# An antibody Fv against a Sulfitobacter CENP-V/GFA domain-containing protein

This site on the CENP-V/GFA domain-containing protein from Sulfitobacter mixes acidic and basic side chains, exposed backbone and a patch of valine and tryptophan. Polar groups are already well served by water, so a binder has to repay the cost of burying them with well-placed hydrogen bonds and close packing.

Target sequence: MSEQIELSGNCMCGAVTVTATASDPVLRACHCEMCRQHNSFAFVNIQTDADSIKISGPVKVFKSSDWAQRAFCETCGSTLWCGMQHDGSRNLAAGLFPDLGGAKMVQEYFSDDCLIGDGFAGDHQKLTRQETFALFAPSEGDNQ

Starting Fv: VH: QVQLQESGPGLVKPSETLSLTCTVSGFDDPVFNIHWVRQAPGKGLEWLGVIELDGDTTYNTPFTSRLTISVDTSKNQFSLKLSSVTAADTAVYYCARLLDNYFLHWGQGTLVTVSS VL: EIVLTQSPDFQSVTPKEKVTITCRASQSIGKSLHWYQQKPDQSPKLLIKHASKLQSGIPSRFSGSGSGTDFTLTINSLEAEDAATYYCQQSDGFRTTFGQGTKLEIK

Predicted starting complex, target first:
């Protein structure tokens, strides 16, 4: 069994609080254009147990594409999460939490969209746009 | 505590419109990804459709001409309307919330009988 | 549309036996396959999420495995209370489908 951690954090103004547990806490970064527009550079998230996420306060959600939605504090603008509309996922912004329990970065997505060289330091996987799409594509493998 | 509760008439006449409401409470965040699922007596689960945050809907193919799902976000109330019903539409109707592709929270279900 | 086909449709089982239920997807769905138990007059209850992750509060005799198109739910030592109907489910970002169900009865 993986080591479970508890996360507690809030937005910049304190009006939104977020708690979650993570049975497999890892970090991921996304460098795609919309993630950069929403987060200034990369969206770094921490993997949590979806059914443990509790969010309270003035949350606004924006449908940023046919697939993605992005939440932020309506009062202060702090990024809360990004998720896919259809699966109900919420990838929590790692910066909400003062302590990540030692979680490590395991993947960077859209690394060829990264505006400054090599992204984050480390030996973790860095995927191109094409590789990222291949990882998340439904296995409608027309070319099997 | 998160709660979903279906309500509506238990009896509907053939050719009329079935109308149900799902009231969602116990959330402080915006409620999204509420799906409707039904189950005819003695039969399996049949997905009907979903409404997304922006009001976009996706319906199971057999229901596209008869089904309307809507939301009143100010009341966290989700509505289902199924027109031109027949006895084949007799079922228990559930609302459920999708989280990370699975359904954890289900309503208790409400039986709707289509009968003269 | 992704079709989920369960096997068997019905099984009469003896307590303490190992029971295996399968679900086959018409195309690969990775590990996005979830299992539910439904007892008469109750809402479905989540057992296994993402093919193999046991939901909190579910007894450890339940387990799941598989990826791609072939998935298995296992009850390693059946108890009388496990008599129920079991469903697999997937969602592909737009649409949701359920398997047709597998009914377990106690001999």
């Amino acid at each position: 069994m993986s080591e479970q951690i508890e996360l507690s954090g809030n937005c910049m103004c304190g009006a939104v609080t977020v708690t979650a547990t993570a049975s497999d806490p890892v970090l991921r970064a996304c460098h795609c254009e919309m993630c950069r527009q929403h987060n200034s550079f990369a969206f770094v998230n921490i993997q949590t147990d979806a059914d443990s996420i509790k969010i309270s306060g003035p949350v606004k959600v924006f449908k940023s594409s046919d697939w993605a939605q992005r939440a932020f504090c309506e009062t202060c603008g702090s990024t809360l999460w990004c998720g896919m509309q259809h699966d109900g996922s919420r990838n929590l912004a790692a910066g909400l939490f003062p302590d990540l329990g030692g979680a490590k970065m395991v993947q960077e997505y859209f690394s060829d969209d990264c505006l400054i060289g090599d992204g984050f330091a480390g030996d973790h996987q860095k995927l191109t746009r094409q590789e990222t799409f291949a990882l998340f594509a439904p296995s409608e493998g027309d070319n099997q | 505590q998160v709660q979903l509760q279906e309500s509506g008439p238990g009896l509907v006449k053939p050719s009329e419109t079935l109308s149900l409401t799902c009231t969602v409470s116990g959330f402080d965040d915006p409620v999204f990804n509420i799906h409707w699922v039904r189950q005819a007596p003695g039969k399996g689960l049949e997905w009907l459709g979903v409404i997304e945050l922006d009001g976009d809907t996706t319906y199971n193919t057999p229901f596209t001409s008869r089904l309307t799902i809507s939301v009143d976000t100010s009341k966290n109330q989700f509505s289902l309307k199924l027109s031109s019903v027949t006895a084949a539409d007799t079922a228990v109707y559930y609302c459920a919330r999708l989280l990370d592709n699975y359904f954890l929270h289900w309503g208790q279900g409400t039986l709707v009988t289509v009968s003269s | 549309e992704i079709v989920l086909t369960q096997s068997p449709d019905f099984q009469s089982v003896t307590p303490k036996e190992k029971v295996t239920i399968t679900c086959r997807a018409s195309q690969s769905i990775g590990k996005s396959l979830h299992w539910y138990q439904q007892k008469p007059d109750q809402s479905p209850k989540l057992l296994i999420k993402h093919a193999s992750k046991l939901q909190s509060g579910i007894p450890s005799r339940f387990s799941g495995s598989g990826s791609g198109t072939d998935f298995t739910l296992t009850i390693n030592s059946l108890e009388a209370e496990d008599a129920a109907t079991y469903y697999c489910q997937q969602s592909d970002g737009f649409r949701t489908t359920f398997g047709q169900g597998t009914k377990l009865e106690i001999k």

All structures and effects described here are computational predictions, assessed at the interface, and none is measured. Numbering runs sequentially along each chain. Binder residues carry VH or VL, and residues without a chain label belong to the target. Each mutant is made from the running best, initially the starting Fv.

## Polar contacts at Q85, D51 and D87

Following VH N33Q, the complex is predicted to be far less stable. VH N33, in CDR-H1, hydrogen bonds to the backbone of Q85, while the mutant cannot be placed reliably on the target. Glutamine's extra methylene may push the amide past a backbone partner with little freedom to adjust.

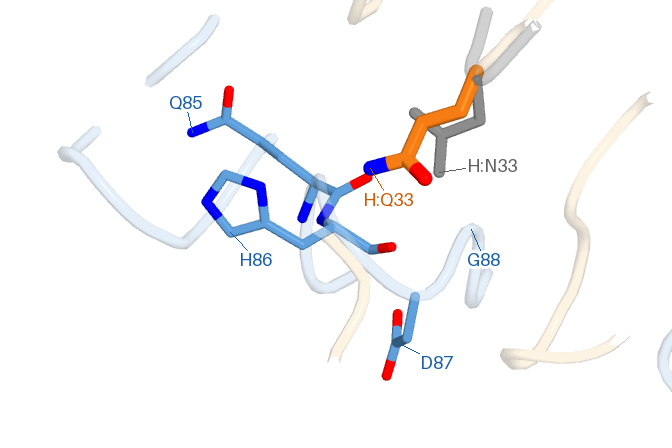
VH N33Q laid onto the earlier design's pose, with the old side chain gray, the new one orange and target Q85, H86, D87 and G88 blue. Dashes in these pictures mark polar contacts in a single prediction; only those that persist from model to model count as bonds in the text.

For VL Q55M, computed binding is essentially unaltered. This CDR-L2 residue trades a hydrogen bond to D51 for packing against it, apparently an even exchange. The glutamine stays.

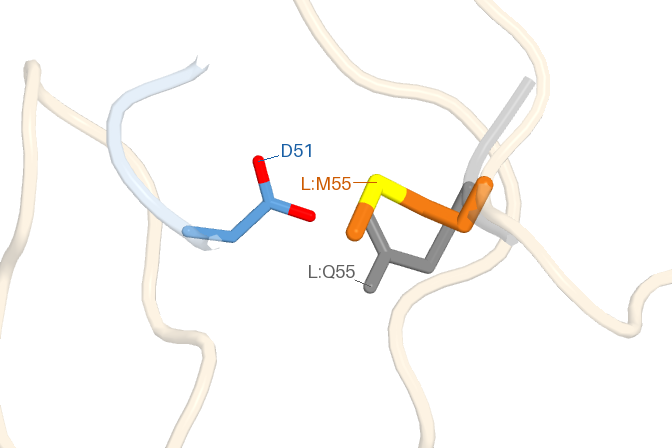
VL Q55M beside target D51.

The VH N101H mutant is predicted to bind about as strongly as the running best. VH N101, in CDR-H3, rests against D87 and shares a backbone-to-backbone hydrogen bond with it. Histidine also packs and hydrogen bonds there, though without the backbone pairing, and is not adopted.

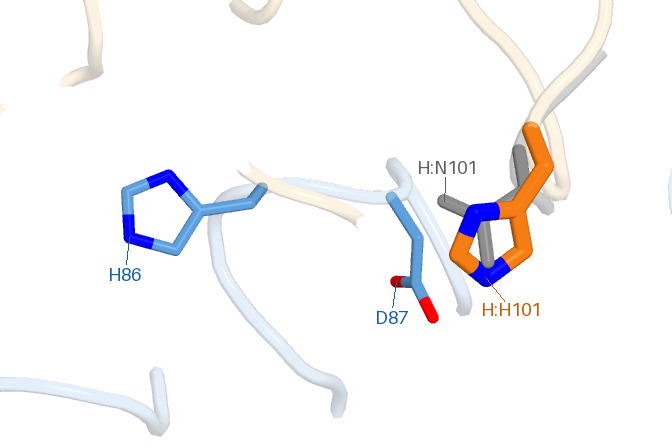
VH N101H beside target H86 and D87.

The modelled effect of VH D100S on binding is detrimental. The CDR-H3 aspartate packs against A50 and pairs its backbone with that of D87, whereas the mutant has no dependable pose. Removing a negative charge near D87 might seem helpful, and serine keeps the same backbone groups, so the contacts do not readily explain the loss. The aspartate may help shape the loop.

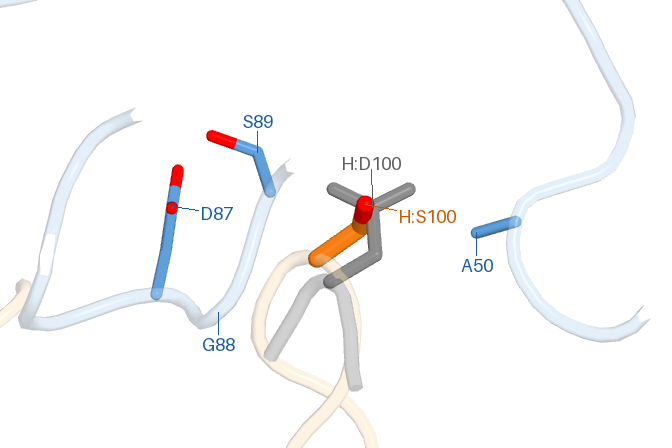
VH D100S with target A50, D87, G88 and S89.

## CDR-H1 and CDR-H2 around Q85 and H86

The binder bearing VH N33R falls far short of the running best in predicted binding. The starting pose, with its hydrogen bond to the Q85 backbone, gives way to an uncertain one. A long, charged arginine probably cannot fit where the short amide does.

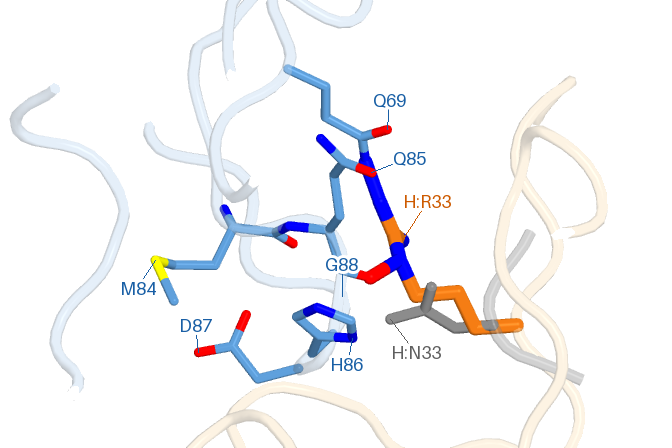
VH N33R with target Q69, M84, Q85, H86, D87 and G88.

VH E52D is predicted to be neutral for binding. The CDR-H2 glutamate forms a salt bridge with K63 and a hydrogen bond to H86. The shorter aspartate keeps only the salt bridge, suggesting that the hydrogen bond adds little. The mutation is not kept.

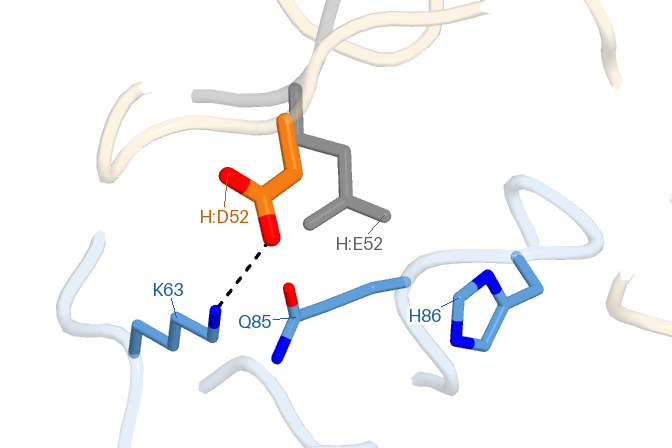
VH E52D with target K63, Q85 and H86.

Following VH N33H, the modelled complex is less stable. Once again no reliable pose replaces the one in which asparagine bonds to the Q85 backbone. The penalty is smaller than with glutamine or arginine, but all three replacements are larger than asparagine, which points to a tight geometric requirement.

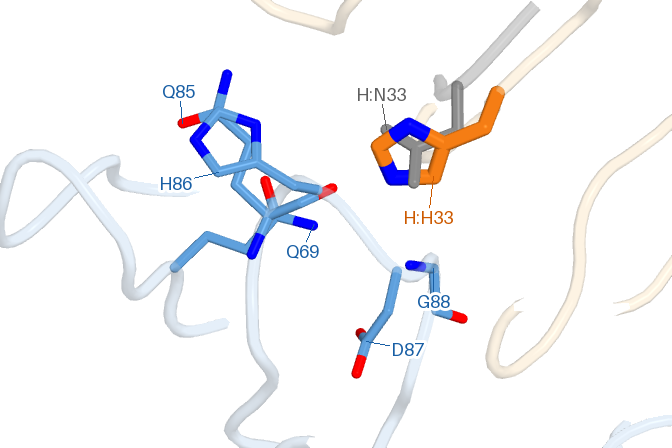
VH N33H with target Q69, Q85, H86, D87 and G88.

For VH E52Y, computed binding is tighter, and this mutant becomes the running best. Tyrosine gives up the K63 salt bridge and the H86 hydrogen bond to lie against Q85 and H86. VH D54 and VH D56 already pair with K63, so a third acid may be worth less than a broad ring covering flat polar groups.

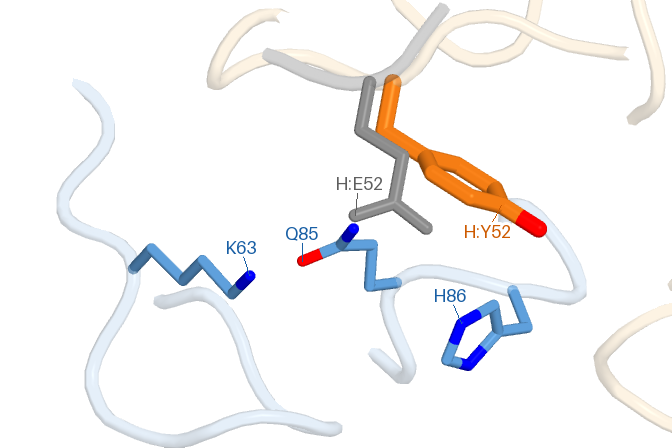
VH E52Y with target K63, Q85 and H86.

## VL contacts at H86 and D51

The VL G93N mutant is expected to bind about as strongly as the running best. The CDR-L3 glycine hydrogen bonds to H86 through its backbone, while asparagine touches P138 instead. VH N33 also loses its bond to Q85. The new packing may offset these losses, and the glycine stays.

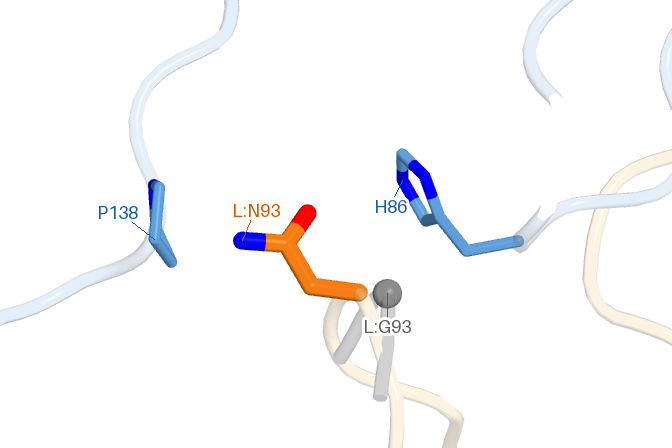
VL G93N with target H86 and P138.

The predicted effect of VL F94Y on binding is neutral. Either ring at this CDR-L3 position sits against H86, and the added hydroxyl gains no hydrogen bond to the target. Phenylalanine is retained.

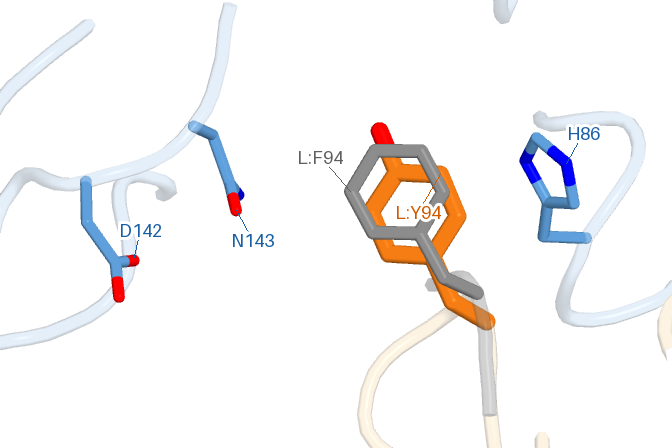
VL F94Y with target H86, D142 and N143.

The binder bearing VL K49R performs like the running best in the prediction. The framework lysine forms a salt bridge with D51, while arginine makes no lasting contact with the target. The bridge therefore seems dispensable, as charge pairs competing with water often are. The lysine stays.

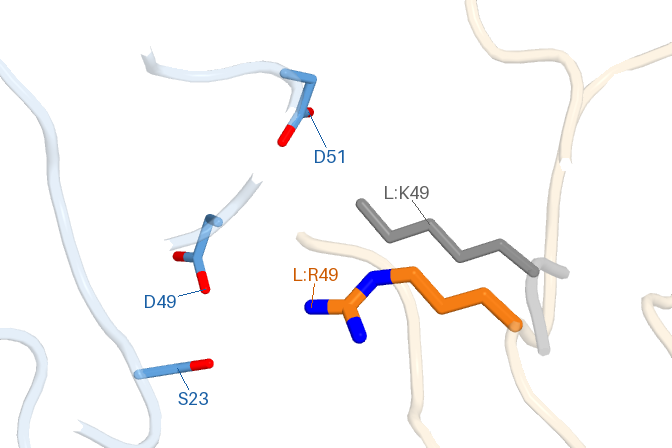
VL K49R with target S23, D49 and D51.

## CDR-H3 and the CDR1 loops

VH N101G is predicted to be beneficial for binding, and joins VH E52Y in the running best. Glycine keeps the backbone hydrogen bond with D87 but sheds the packing against it. Elsewhere, VL D92 gains a hydrogen bond to S139 and VL G93 loses its bond to H86. Since asparagine and histidine perform alike here, having no side chain may let the loop settle more comfortably against the target.

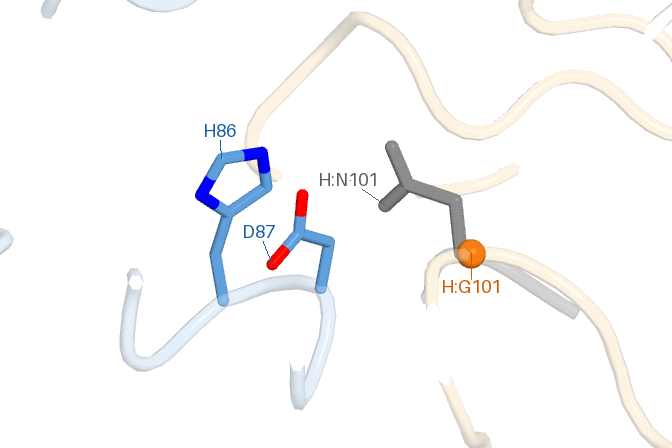
VH N101G beside target H86 and D87.

Following VH D29I, the complex is predicted to be about equally stable. This CDR-H1 aspartate pairs with R90 in the starting Fv, but in the running best it only grazes I55 and V59, as does isoleucine. The salt bridge from VL K49 to D51 also disappears, again without evident cost. The mutation is not kept.

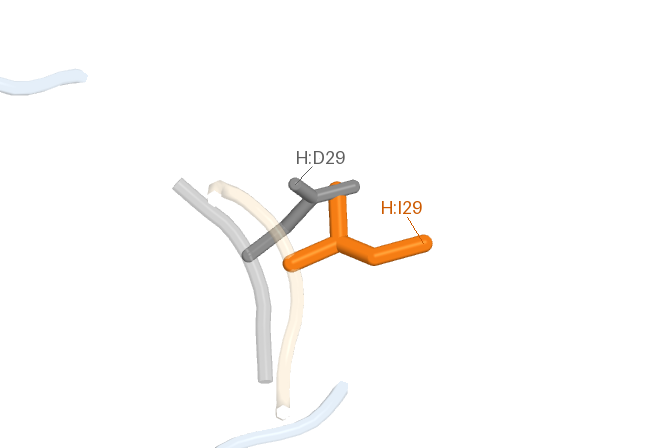
VH D29I, with no target residue near enough to be drawn.

For VH L104Y, computed binding is tighter, and the mutation is carried forward. Both side chains pack against D51, so the visible difference lies nearby in CDR-H3. VH Y102 now rests on D51 and hydrogen bonds to both its side chain and its backbone. The larger ring at VH 104 plausibly works indirectly, by positioning its neighbor.

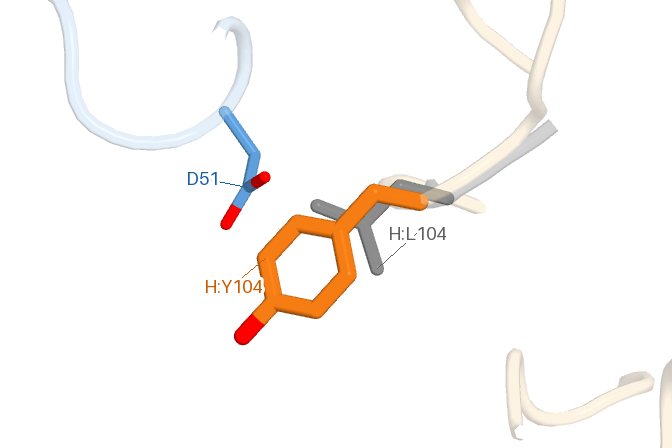
VH L104Y beside target D51.

The VH V31A mutant is predicted to bind about as strongly as the running best. The CDR-H1 valine has no persistent target contact, whereas alanine settles against V61 and W81, and VH L99 gains contact with D51. In exchange, VH F32 loses its packing against G88 and R90, and VH N33 its bond to Q85. Gains and losses appear to cancel, and valine stays.

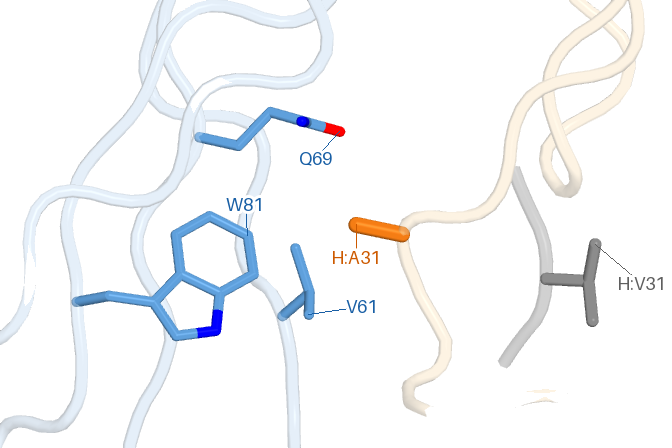
VH V31A with target V61, Q69 and W81, the old binder laid onto the new pose.

The modelled effect of VL S28G on binding is neutral. The CDR-L1 serine only brushes S139, and glycine has no stable contact, so there seems little to lose. Serine is retained.

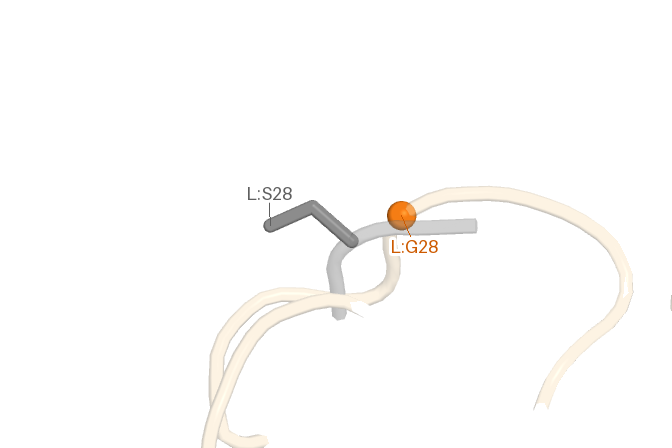
VL S28G, with no target residue near enough to be drawn.

## The whole interface

The best design carries VH E52Y + VH N101G + VH L104Y. It has a confidently modelled interface and is predicted to bind far better than the starting Fv.

Final Fv: VH: QVQLQESGPGLVKPSETLSLTCTVSGFDDPVFNIHWVRQAPGKGLEWLGVIYLDGDTTYNTPFTSRLTISVDTSKNQFSLKLSSVTAADTAVYYCARLLDGYFYHWGQGTLVTVSS VL: EIVLTQSPDFQSVTPKEKVTITCRASQSIGKSLHWYQQKPDQSPKLLIKHASKLQSGIPSRFSGSGSGTDFTLTINSLEAEDAATYYCQQSDGFRTTFGQGTKLEIK

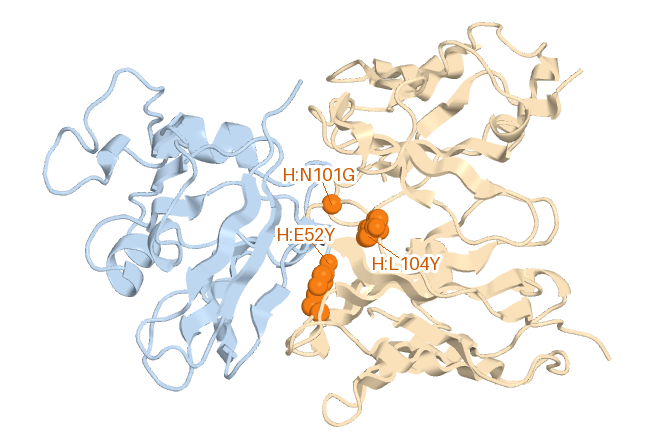
The final complex, with the target pale blue, the binder pale orange and side chains that differ from the start as orange spheres.

The predictions favor a close fit to the target stretch from Q85 to D87. That means a short amide at VH 33 for the Q85 backbone, a tyrosine at VH 52 across Q85 and H86, and aspartate and glycine at VH 100 and 101, both bonding to D87 through the backbone. At D51 they favor tyrosine at VH 104, with VH Y102 supplying hydrogen bonds.

Other contacts in the final model are untested by mutation. VH P30 and VH L53 cover the valine patch, and VH F32 lies against W81, G88 and R90. The acids VH D54 and VH D56 pair with K63, and VH D28 pairs with R90.

The predictions argue against larger side chains at VH 33, and against serine at VH 100 despite the like charges it would relieve. They show no gain from the substitutions tried at VH 29, VH 31 or anywhere in VL. Overall, they favor aromatic packing and well-placed backbone hydrogen bonds over preserving every salt bridge.